The binder in this example covers a helical face of FliS, a flagellar export chaperone from Chromobacterium. Leucine, methionine and isoleucine side chains give this surface a nonpolar patch, with acidic residues and lysines around it. The binder is a 112-residue nanobody, and each chain is numbered sequentially, without an antibody numbering scheme. All structures and outcomes here are computed rather than measured.

Target sequence: MEYAAVDNYTRAHVDMRLVGASPVELVLLLTDGLLEELCRVKSHILHQRLAEKEKSVDKCLRILHGLSASLDLERQDSLAHEMDKLYMHCAWKLNDASARLVVEPLDEVIKLTSDIREGWQNAFDENR

Starting nanobody: EVQLVESGGGLVQAGGSLRLSCVASGITSNLFWAAWYRQPPGNERDWVATILGETTLYADSVKGRFTVSRDNAKNTLYLQMNSLEPEDTATYYCWDAIRKIWGQGTLVTVSS

Folding the sequences together gives this model.
């Protein structure tokens, strides 16, 4: 089982907070977790903590996979297709930053993740 | 009621340029998350470009030729199309991802 070790931090955090949460609230929580972990990757690269960097990258990729896997691409909602493109782009840039041990592509992913979070927040606010 | 109205389409020679506009009315916030799509004659609607906050993404077929931008003061989304090719011929639609609404479209015809 490939996701049995999925992000105990994110799952524990999510489990305690998601009773009764809407799908948008779940996505916001996971996106916040992703943003926090991306900042940890940046810190690990800058301080040359390579083992910790690999763990944080893996956690980021698992969160991205979970967000992407939750999308209903078979529906007519083009929002799911937009999000799939954005998550794929994030994963690609994160892998690039990790492989090259540079922060510039990572800063781009952090900015994009922040914009994604704001986009979801705006969508949540419009639907209240 | 929120409405999106595209304009700026028309007939242009290959190699030419056009700037499309999409004006949003009835919104209380800006077009933070919006996109351009296009539908070539007899074909399905294809994604062209997305703007989300300050981030922009482009389809491979238009990257380097098209630029999406936004003017929050005018609630307007723009698509600058350069180096147009006959394959760019389509009805262009803007889409508000937050409110899930489409404009009515503006036709672009690129002649060879």
């Amino acid at each position: 089982m490939e996701y049995a070790a999925v992000d105990n931090y994110t799952r524990a955090h999510v489990d305690m907070r998601l009773v009764g949460a809407s799908p948008v609230e779940l996505v916001l929580l996971l996106t916040d977790g992703l943003l926090e972990e991306l900042c940890r990757v940046k810190s690990h690269i800058l301080h040359q903590r390579l083992a910790e960097k690999e763990k944080s990258v893996d956690k980021c990729l698992r969160i991205l996979h979970g967000l992407s896997a939750s999308l209903d691409l078979e529906r007519q909602d083009s929002l799911a297709h937009e999000m799939d493109k954005l998550y794929m782009h994030c994963a690609w840039k994160l892998n690039d930053a990790s492989a090259r041990l540079v922060v510039e592509p990572l800063d781009e992913v952090i900015k994009l993740t922040s914009d994604i979070r704001e986009g979801w927040q705006n969508a949540f606010d419009e639907n209240r | 009621e929120v409405q999106l109205v595209e304009s700026g389409g028309g007939l242009v020679q290959a190699g030419g340029s056009l700037r499309l506009s999409c004006v949003a009315s009835g919104i209380t916030s800006n077009l933070f998350w919006a996109a351009w799509y296009r539908q070539p004659p007899g074909n399905e609607r294809d994604w062209v470009a997305t703007i989300l906050g300050e981030t922009t993404l482009y389809a491979d077929s238009v990257k380097g030729r098209f630029t999406v931008s936004r003017d929050n003061a005018k609630n307007t989304l723009y698509l600058q199309m350069n180096s147009l090719e006959p394959e760019d011929t389509a009805t262009y639609y803007c889409w508000d991802a937050i409110r899930k609404i489409w404009g009515q479209g503006t036709l672009v015809t690129v002649s060879s």

In the starting model, the binder's CDR1 loop sets Trp33 against target Leu79, Met83 and Gly119. CDR2 gathers around target Asp115, while CDR3 reaches Leu79, Asn122 and Glu126. Binder Tyr37, Trp47 and Thr50 hydrogen bond to target Glu82. Each variant is built from and compared with the incumbent, the best design so far.

The first variant combines W33F in CDR1 with L52M in CDR2, and it underperforms in silico. The swaps shrink the ring that covers target Leu79, Met83 and Gly119, and put a more flexible chain where leucine meets target Asp115 and Ile116. No reliable binding pose emerges, so the new contacts are unknown and neither swap can be singled out.

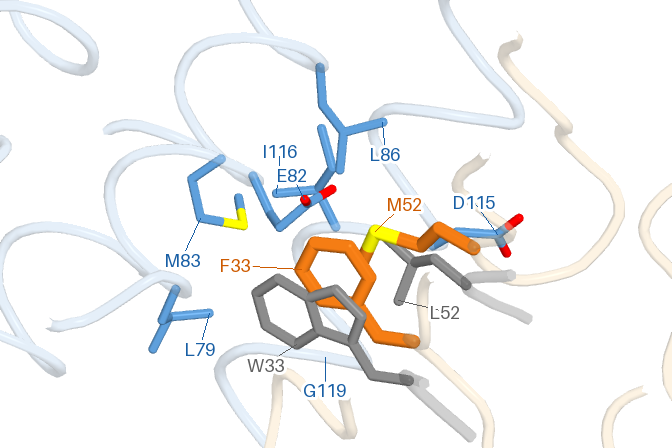
W33F and L52M are shown with old side chains in gray, new ones in orange, and target residues, including Leu79, Met83 and Ile116, in blue. Here and below, any dashes link polar atoms that lie close in one sampled model; the text follows the consensus of the predictions, so the two can differ.

Rewriting CDR2 with L52V, G53R, E54Y and T55S also underperforms in silico. In the incumbent, binder Glu54 forms a salt bridge with target Lys111, and binder Gly53 just grazes Asp115. The variant cannot be placed with confidence. Tyrosine cannot supply the salt bridge and arginine may crowd the turn, but four simultaneous swaps leave the cause open.

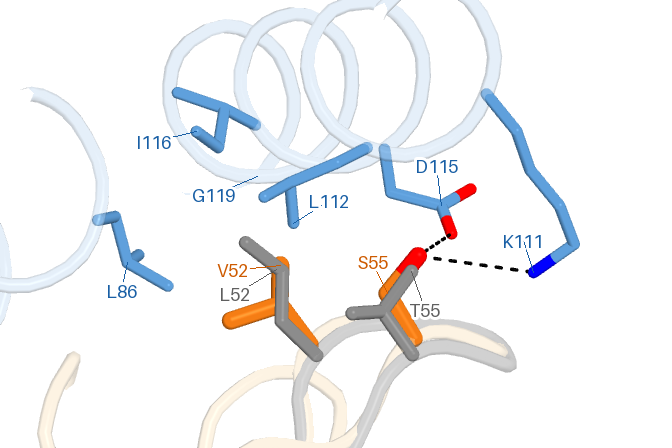
T55S and L52V are shown with target Leu112, Asp115 and Ile116.

A variant carrying F32M, L52Y, A97W and K100Y across the three loops underperforms the incumbent in silico. Binder Phe32 originally rests on target Asp115, Glu118 and Gly119, whereas Ala97 only brushes target Leu79 and Lys100 has no lasting partner. The new aromatic rings may be hard to accommodate, although there is no dependable pose in which to check.

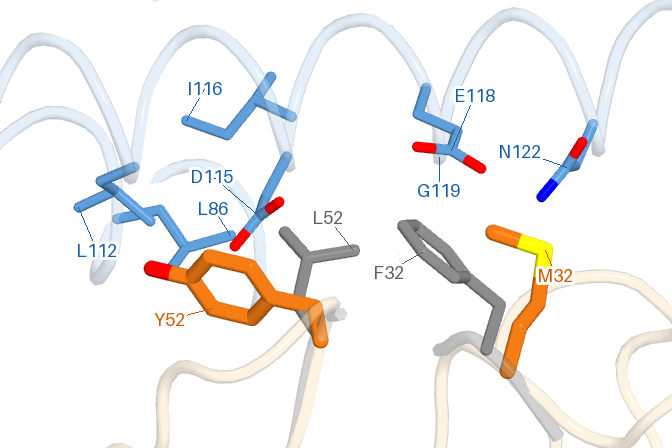
F32M and L52Y are laid onto the incumbent's pose beside target Asp115, Glu118 and Gly119.

The single CDR2 swap T55L underperforms in silico. Binder Thr55 touches target Leu112 and hydrogen bonds to Asp115. Leucine is larger and has no hydroxyl, and the variant finds no convincing pose. A reasonable inference is that nonpolar bulk is a poor substitute for a hydrogen bond donor beside this carboxylate.

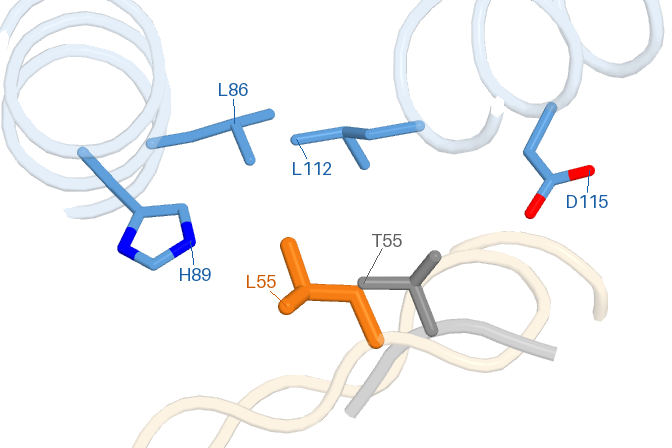
T55L is shown with target His89, Leu112 and Asp115.

With L52V alone, the nanobody underperforms in silico. Binder Leu52 lies against target Asp115 and Ile116, and valine is a carbon shorter and branches closer to the backbone. It may fit less well in the loop as it stands, but the modelled placement is too uncertain to show how.

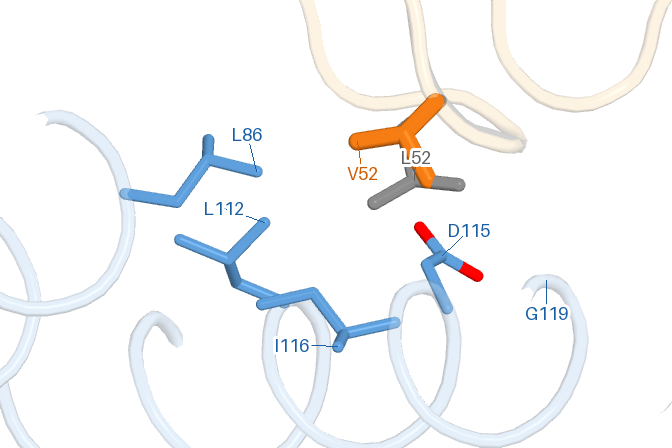
L52V is shown with target Asp115, Ile116 and Gly119.

Next, T50D and L52H in CDR2 join I98V and K100R in CDR3, and the combination underperforms in silico. Binder Thr50 hydrogen bonds to target Glu82, so aspartate here would bring negative charges together. Valine also shortens the side chain that meets target Asn122 and Glu126. Either could hurt, but no trustworthy pose is available to support these explanations.

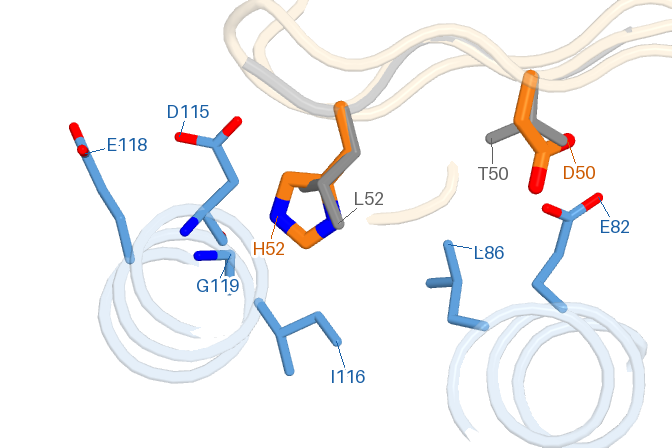
L52H and T50D are laid onto the incumbent's pose near target Glu82, Leu86 and Asp115.

The pair T50I and K100N underperforms in silico, leaving the binding geometry unresolved. Isoleucine removes the hydroxyl that binder Thr50 offers to target Glu82. Because binder Lys100 makes no steady contact, the loss at position 50 is the likelier cause, though it is not tested alone.

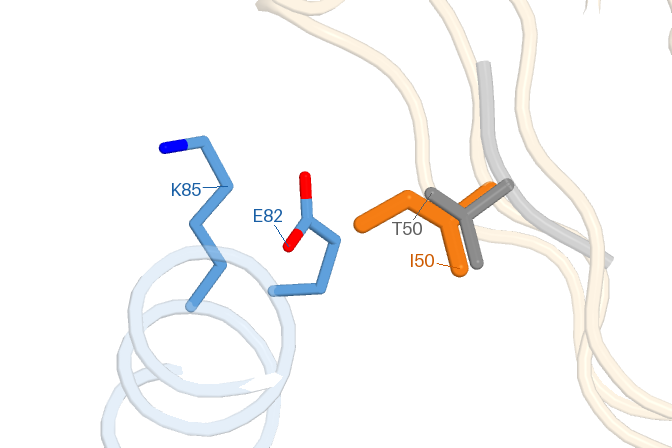
T50I is shown with target Glu82 and Lys85.

Swapping two CDR2 leucines, L52A and L57Y, gives a variant that underperforms in silico. Alanine removes most of the side chain that meets target Asp115 and Ile116, while tyrosine puts a broad ring where leucine touches target Leu86. A gap and a clash are both plausible, but the complex is not modelled reliably. The starting design remains the incumbent.

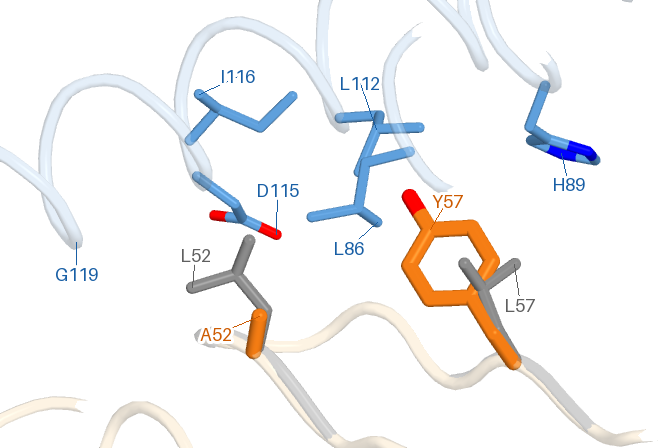
L57Y and L52A are laid onto the incumbent's pose near target Leu86, His89 and Ile116.

On its own, T55S outperforms the incumbent in silico by a wide margin. Serine keeps threonine's hydrogen bond to target Asp115, adds a backbone hydrogen bond to it, and packs against it instead of Leu112. Removing the methyl group probably lets the loop settle closer to the aspartate. The gain comes even though binder Trp47 loses its hydrogen bond to target Glu82. The earlier CDR2 rewrite contained this same swap, which shows how a group can hide a useful change. T55S is carried forward.

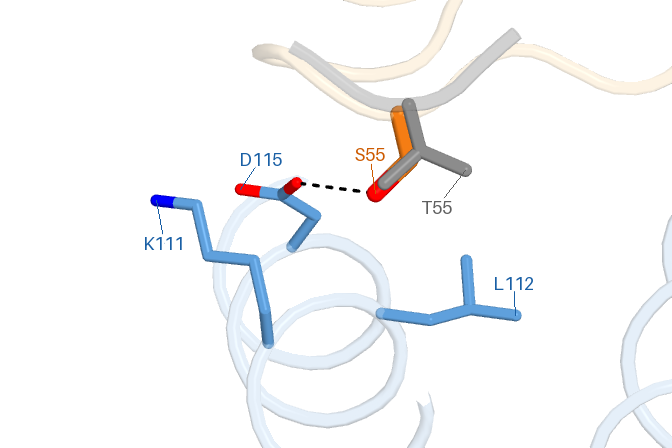
T55S is shown with target Lys111, Leu112 and Asp115.

Against the new incumbent, L57N underperforms in silico. Binder Leu57 now touches target Leu86 and His89, but asparagine retains only Leu86, and elsewhere binder Trp95 loses contact with target Ser78. A polar amide appears to cover this patch less well than a hydrocarbon of similar size.

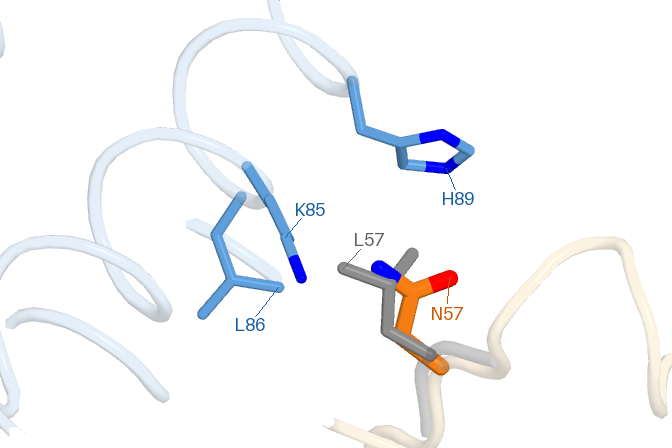
L57N is shown with target Lys85, Leu86 and His89.

F32Q together with L52E underperforms heavily in silico. Binder Phe32 covers target Glu118 and Gly119, where glycine's lack of a side chain leaves room for a flat ring. The variant gives up that ring and introduces a carboxylate at a position facing target Asp115. Lost packing and charge repulsion may both explain why it has no credible pose.

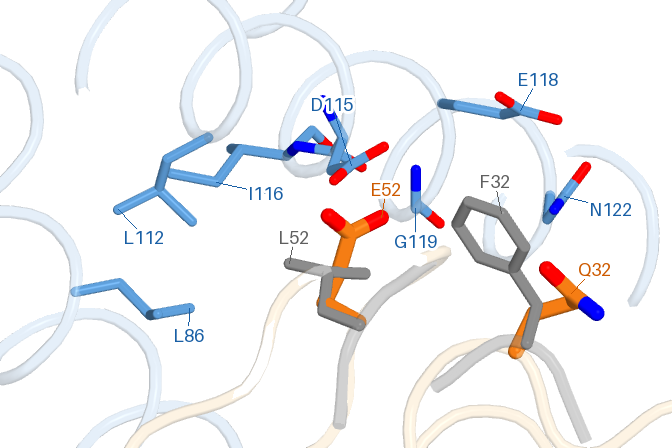
L52E and F32Q are laid onto the incumbent's pose beside target Asp115, Glu118 and Gly119.

The L57F variant underperforms in silico by a large margin. Phenylalanine is hydrophobic, like the leucine that sits against target Leu86 and His89, yet the binder can no longer be positioned reliably. Taken with the asparagine result, this suggests that position 57 is sensitive to shape as well as polarity.

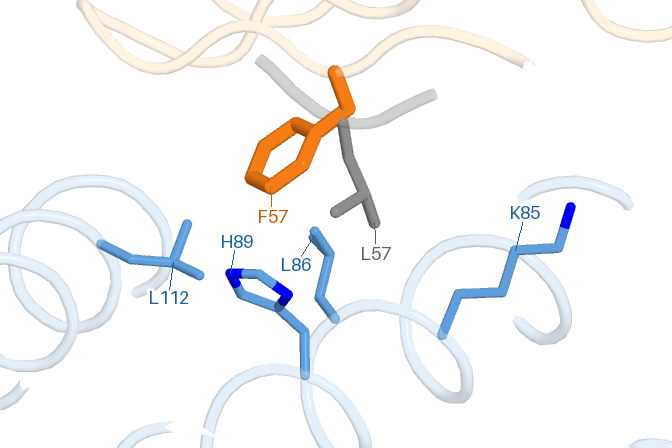
L57F is shown with target Leu86, His89 and Leu112.

Pairing L52V with K100Q yields a variant that outperforms in silico. Binder Val52 keeps contact with target Asp115 but gives up Ile116. Binder Gln100 lightly touches target Asp77 and Leu79, where lysine had no steady contact, and binder Trp33 gains packing against Glu82. These small shifts do not clearly explain the gain. Since L52V alone underperforms in the starting design, the difference may lie in Gln100, in the presence of Ser55, or in both. The two swaps enter the incumbent.

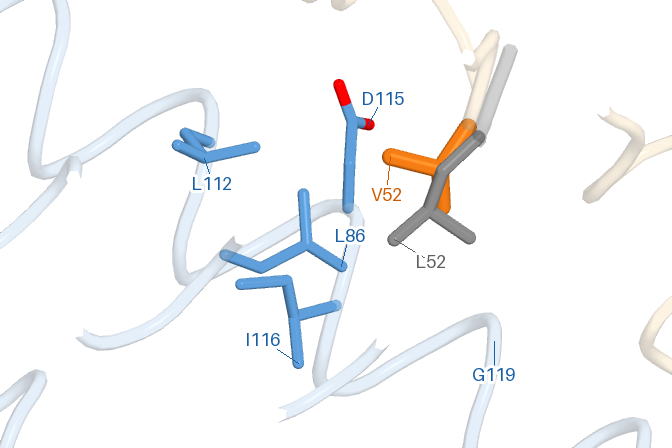
L52V is shown with target Leu112, Asp115 and Ile116.

Introducing S55H, W95Y, I98F and R99Y makes the design underperform sharply in silico, with no well-defined pose. Binder Ser55 gives up the hydroxyl that serves target Asp115, and Arg99 the charge that pairs with target Glu126. The other swaps reshape CDR3 where Trp95 meets target Ser78, Leu79 and Glu82 and where Ile98 lies along the helix around target Ala123. Too much changes to identify one cause.

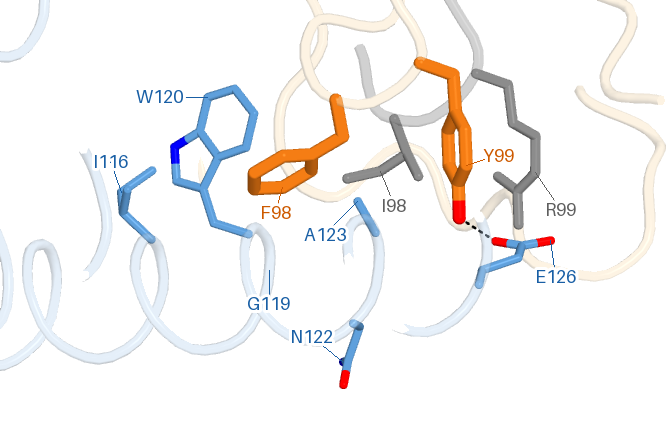
I98F and R99Y are shown with target Asn122, Ala123 and Glu126.

By itself, the CDR3 swap I98Y greatly underperforms in silico. Binder Ile98 contacts target Gly119, Asn122, Ala123 and Glu126 and makes a backbone hydrogen bond to Asn127. Tyrosine keeps only Asn122 and Ala123, and binder Trp33 loses its packing against target Glu82. In this version of the loop, the ring seems unable to lie as snugly as isoleucine.

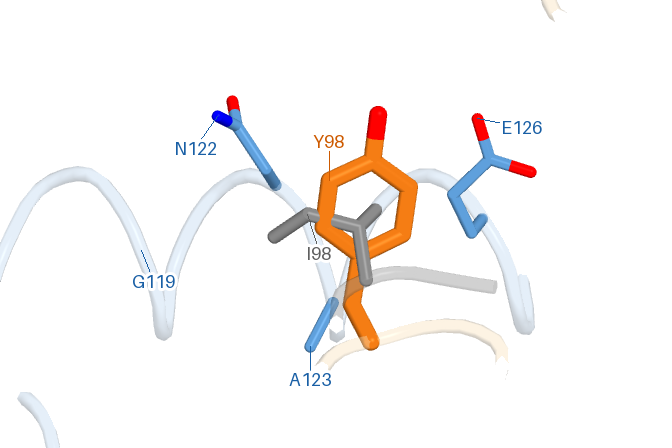
I98Y is shown with target Gly119, Asn122, Ala123 and Glu126.

The combination of A34M, L57I, A97F and I98Y outperforms the incumbent in silico. Where binder Ala97 only skims target Leu79, Phe97 packs against Leu79 and Trp120. Binder Ile57 preserves leucine's contacts, now with target Leu86, His89 and Leu112, and position 34 in CDR1 has no steady target contact before or after. Binder Trp33 trades packing against target Leu79 and Glu82 for a hydrogen bond to Glu82 and contact with Ile116, while binder Thr50 reaches Leu86.

Binder Tyr98 touches only target Ala123, and the salt bridge from binder Arg99 to Glu126 disappears. New nonpolar packing by Phe97 plausibly offsets these losses, although no variant isolates it. All four swaps are carried forward, including one that is harmful alone.

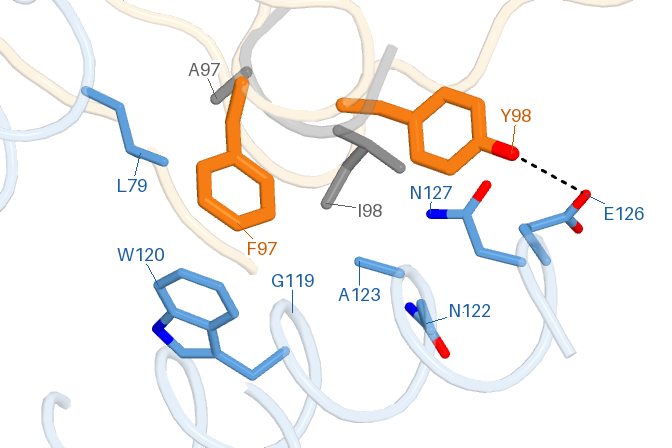
I98Y and A97F are shown with target Leu79, Trp120 and Ala123.

In CDR2, S55D with I57F underperforms severely in silico. Aspartate replaces a hydrogen bond donor to target Asp115 with a like charge. Phenylalanine brings back the ring that fares poorly alone beside target Leu86, His89 and Leu112. Both are likely liabilities, though the pose is too uncertain to reveal new contacts.

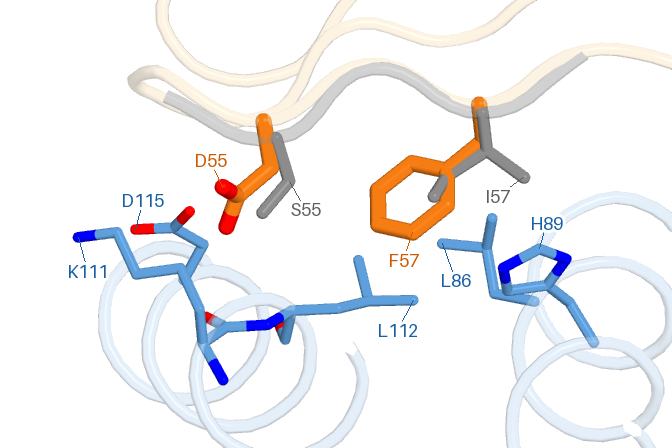
I57F and S55D are laid onto the incumbent's pose near target Leu86, His89 and Asp115.

A variant with A35E in CDR1 and V52T in CDR2 strongly underperforms in silico. Binder Ala35 sits just within reach of target Glu82, so glutamate would add bulk and negative charge beside an acid. Threonine makes the valine that rests on target Asp115 more polar. Repulsion is a reasonable guess, but the swaps are not separated and no reliable complex emerges.

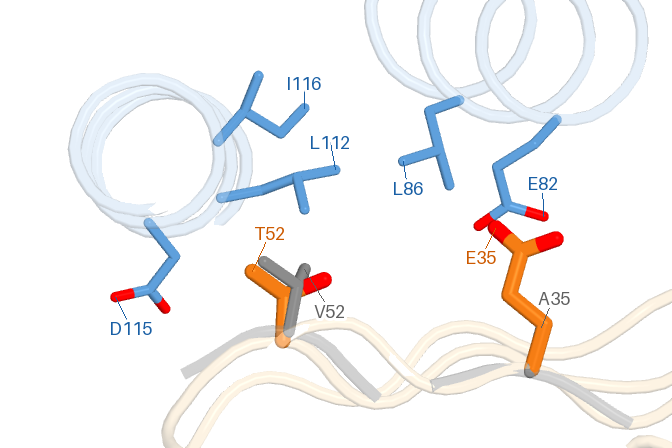
V52T and A35E are laid onto the incumbent's pose near target Glu82, Leu86 and Asp115.

The best design overall carries A34M, L52V, T55S, L57I, A97F, I98Y and K100Q. It far outperforms the starting nanobody in silico, and its interface is predicted with confidence.

Final nanobody: EVQLVESGGGLVQAGGSLRLSCVASGITSNLFWMAWYRQPPGNERDWVATIVGESTIYADSVKGRFTVSRDNAKNTLYLQMNSLEPEDTATYYCWDFYRQIWGQGTLVTVSS

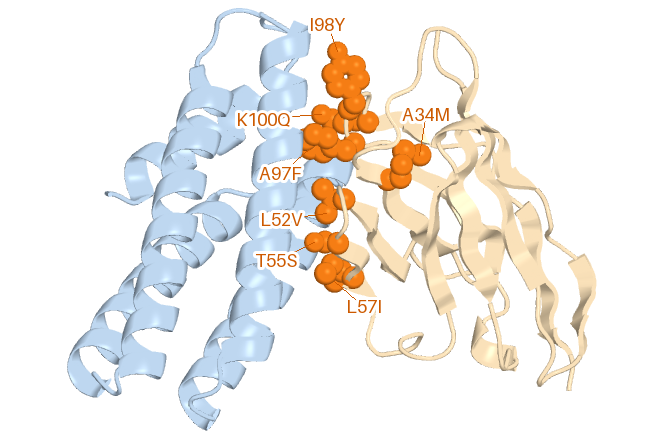
The whole final complex is shown with the target in pale blue, the binder in pale orange, and side chains that differ from the start as orange spheres.

The predictions favor a binder that covers the nonpolar patch of FliS with aromatic side chains at particular positions. Binder Trp33 lies on target Met83, Leu86, Ile116, Gly119 and Trp120, and binder Phe32 on Glu118 and Gly119, while binder Trp95 and Phe97 share target Leu79. At binder position 57, the preference is for a branched aliphatic chain, leucine or isoleucine, over an amide or a ring. Position 52 accommodates leucine or valine, depending on the rest of the sequence.

The target's acids call for hydrogen bond donors. The clearest single gain is a small serine at binder position 55, facing target Asp115, with the neighboring binder Glu54 paired to target Lys111. Target Glu82 accepts hydrogen bonds from binder Trp33, Tyr37 and Thr50.

The predictions disfavor bulk at binder position 55, phenylalanine at 57, and tyrosine at 98 without accompanying changes. They also suggest keeping acidic side chains out of binder positions 35, 50, 52 and 55, which face target Glu82 or Asp115, although each of those swaps is tested only alongside others.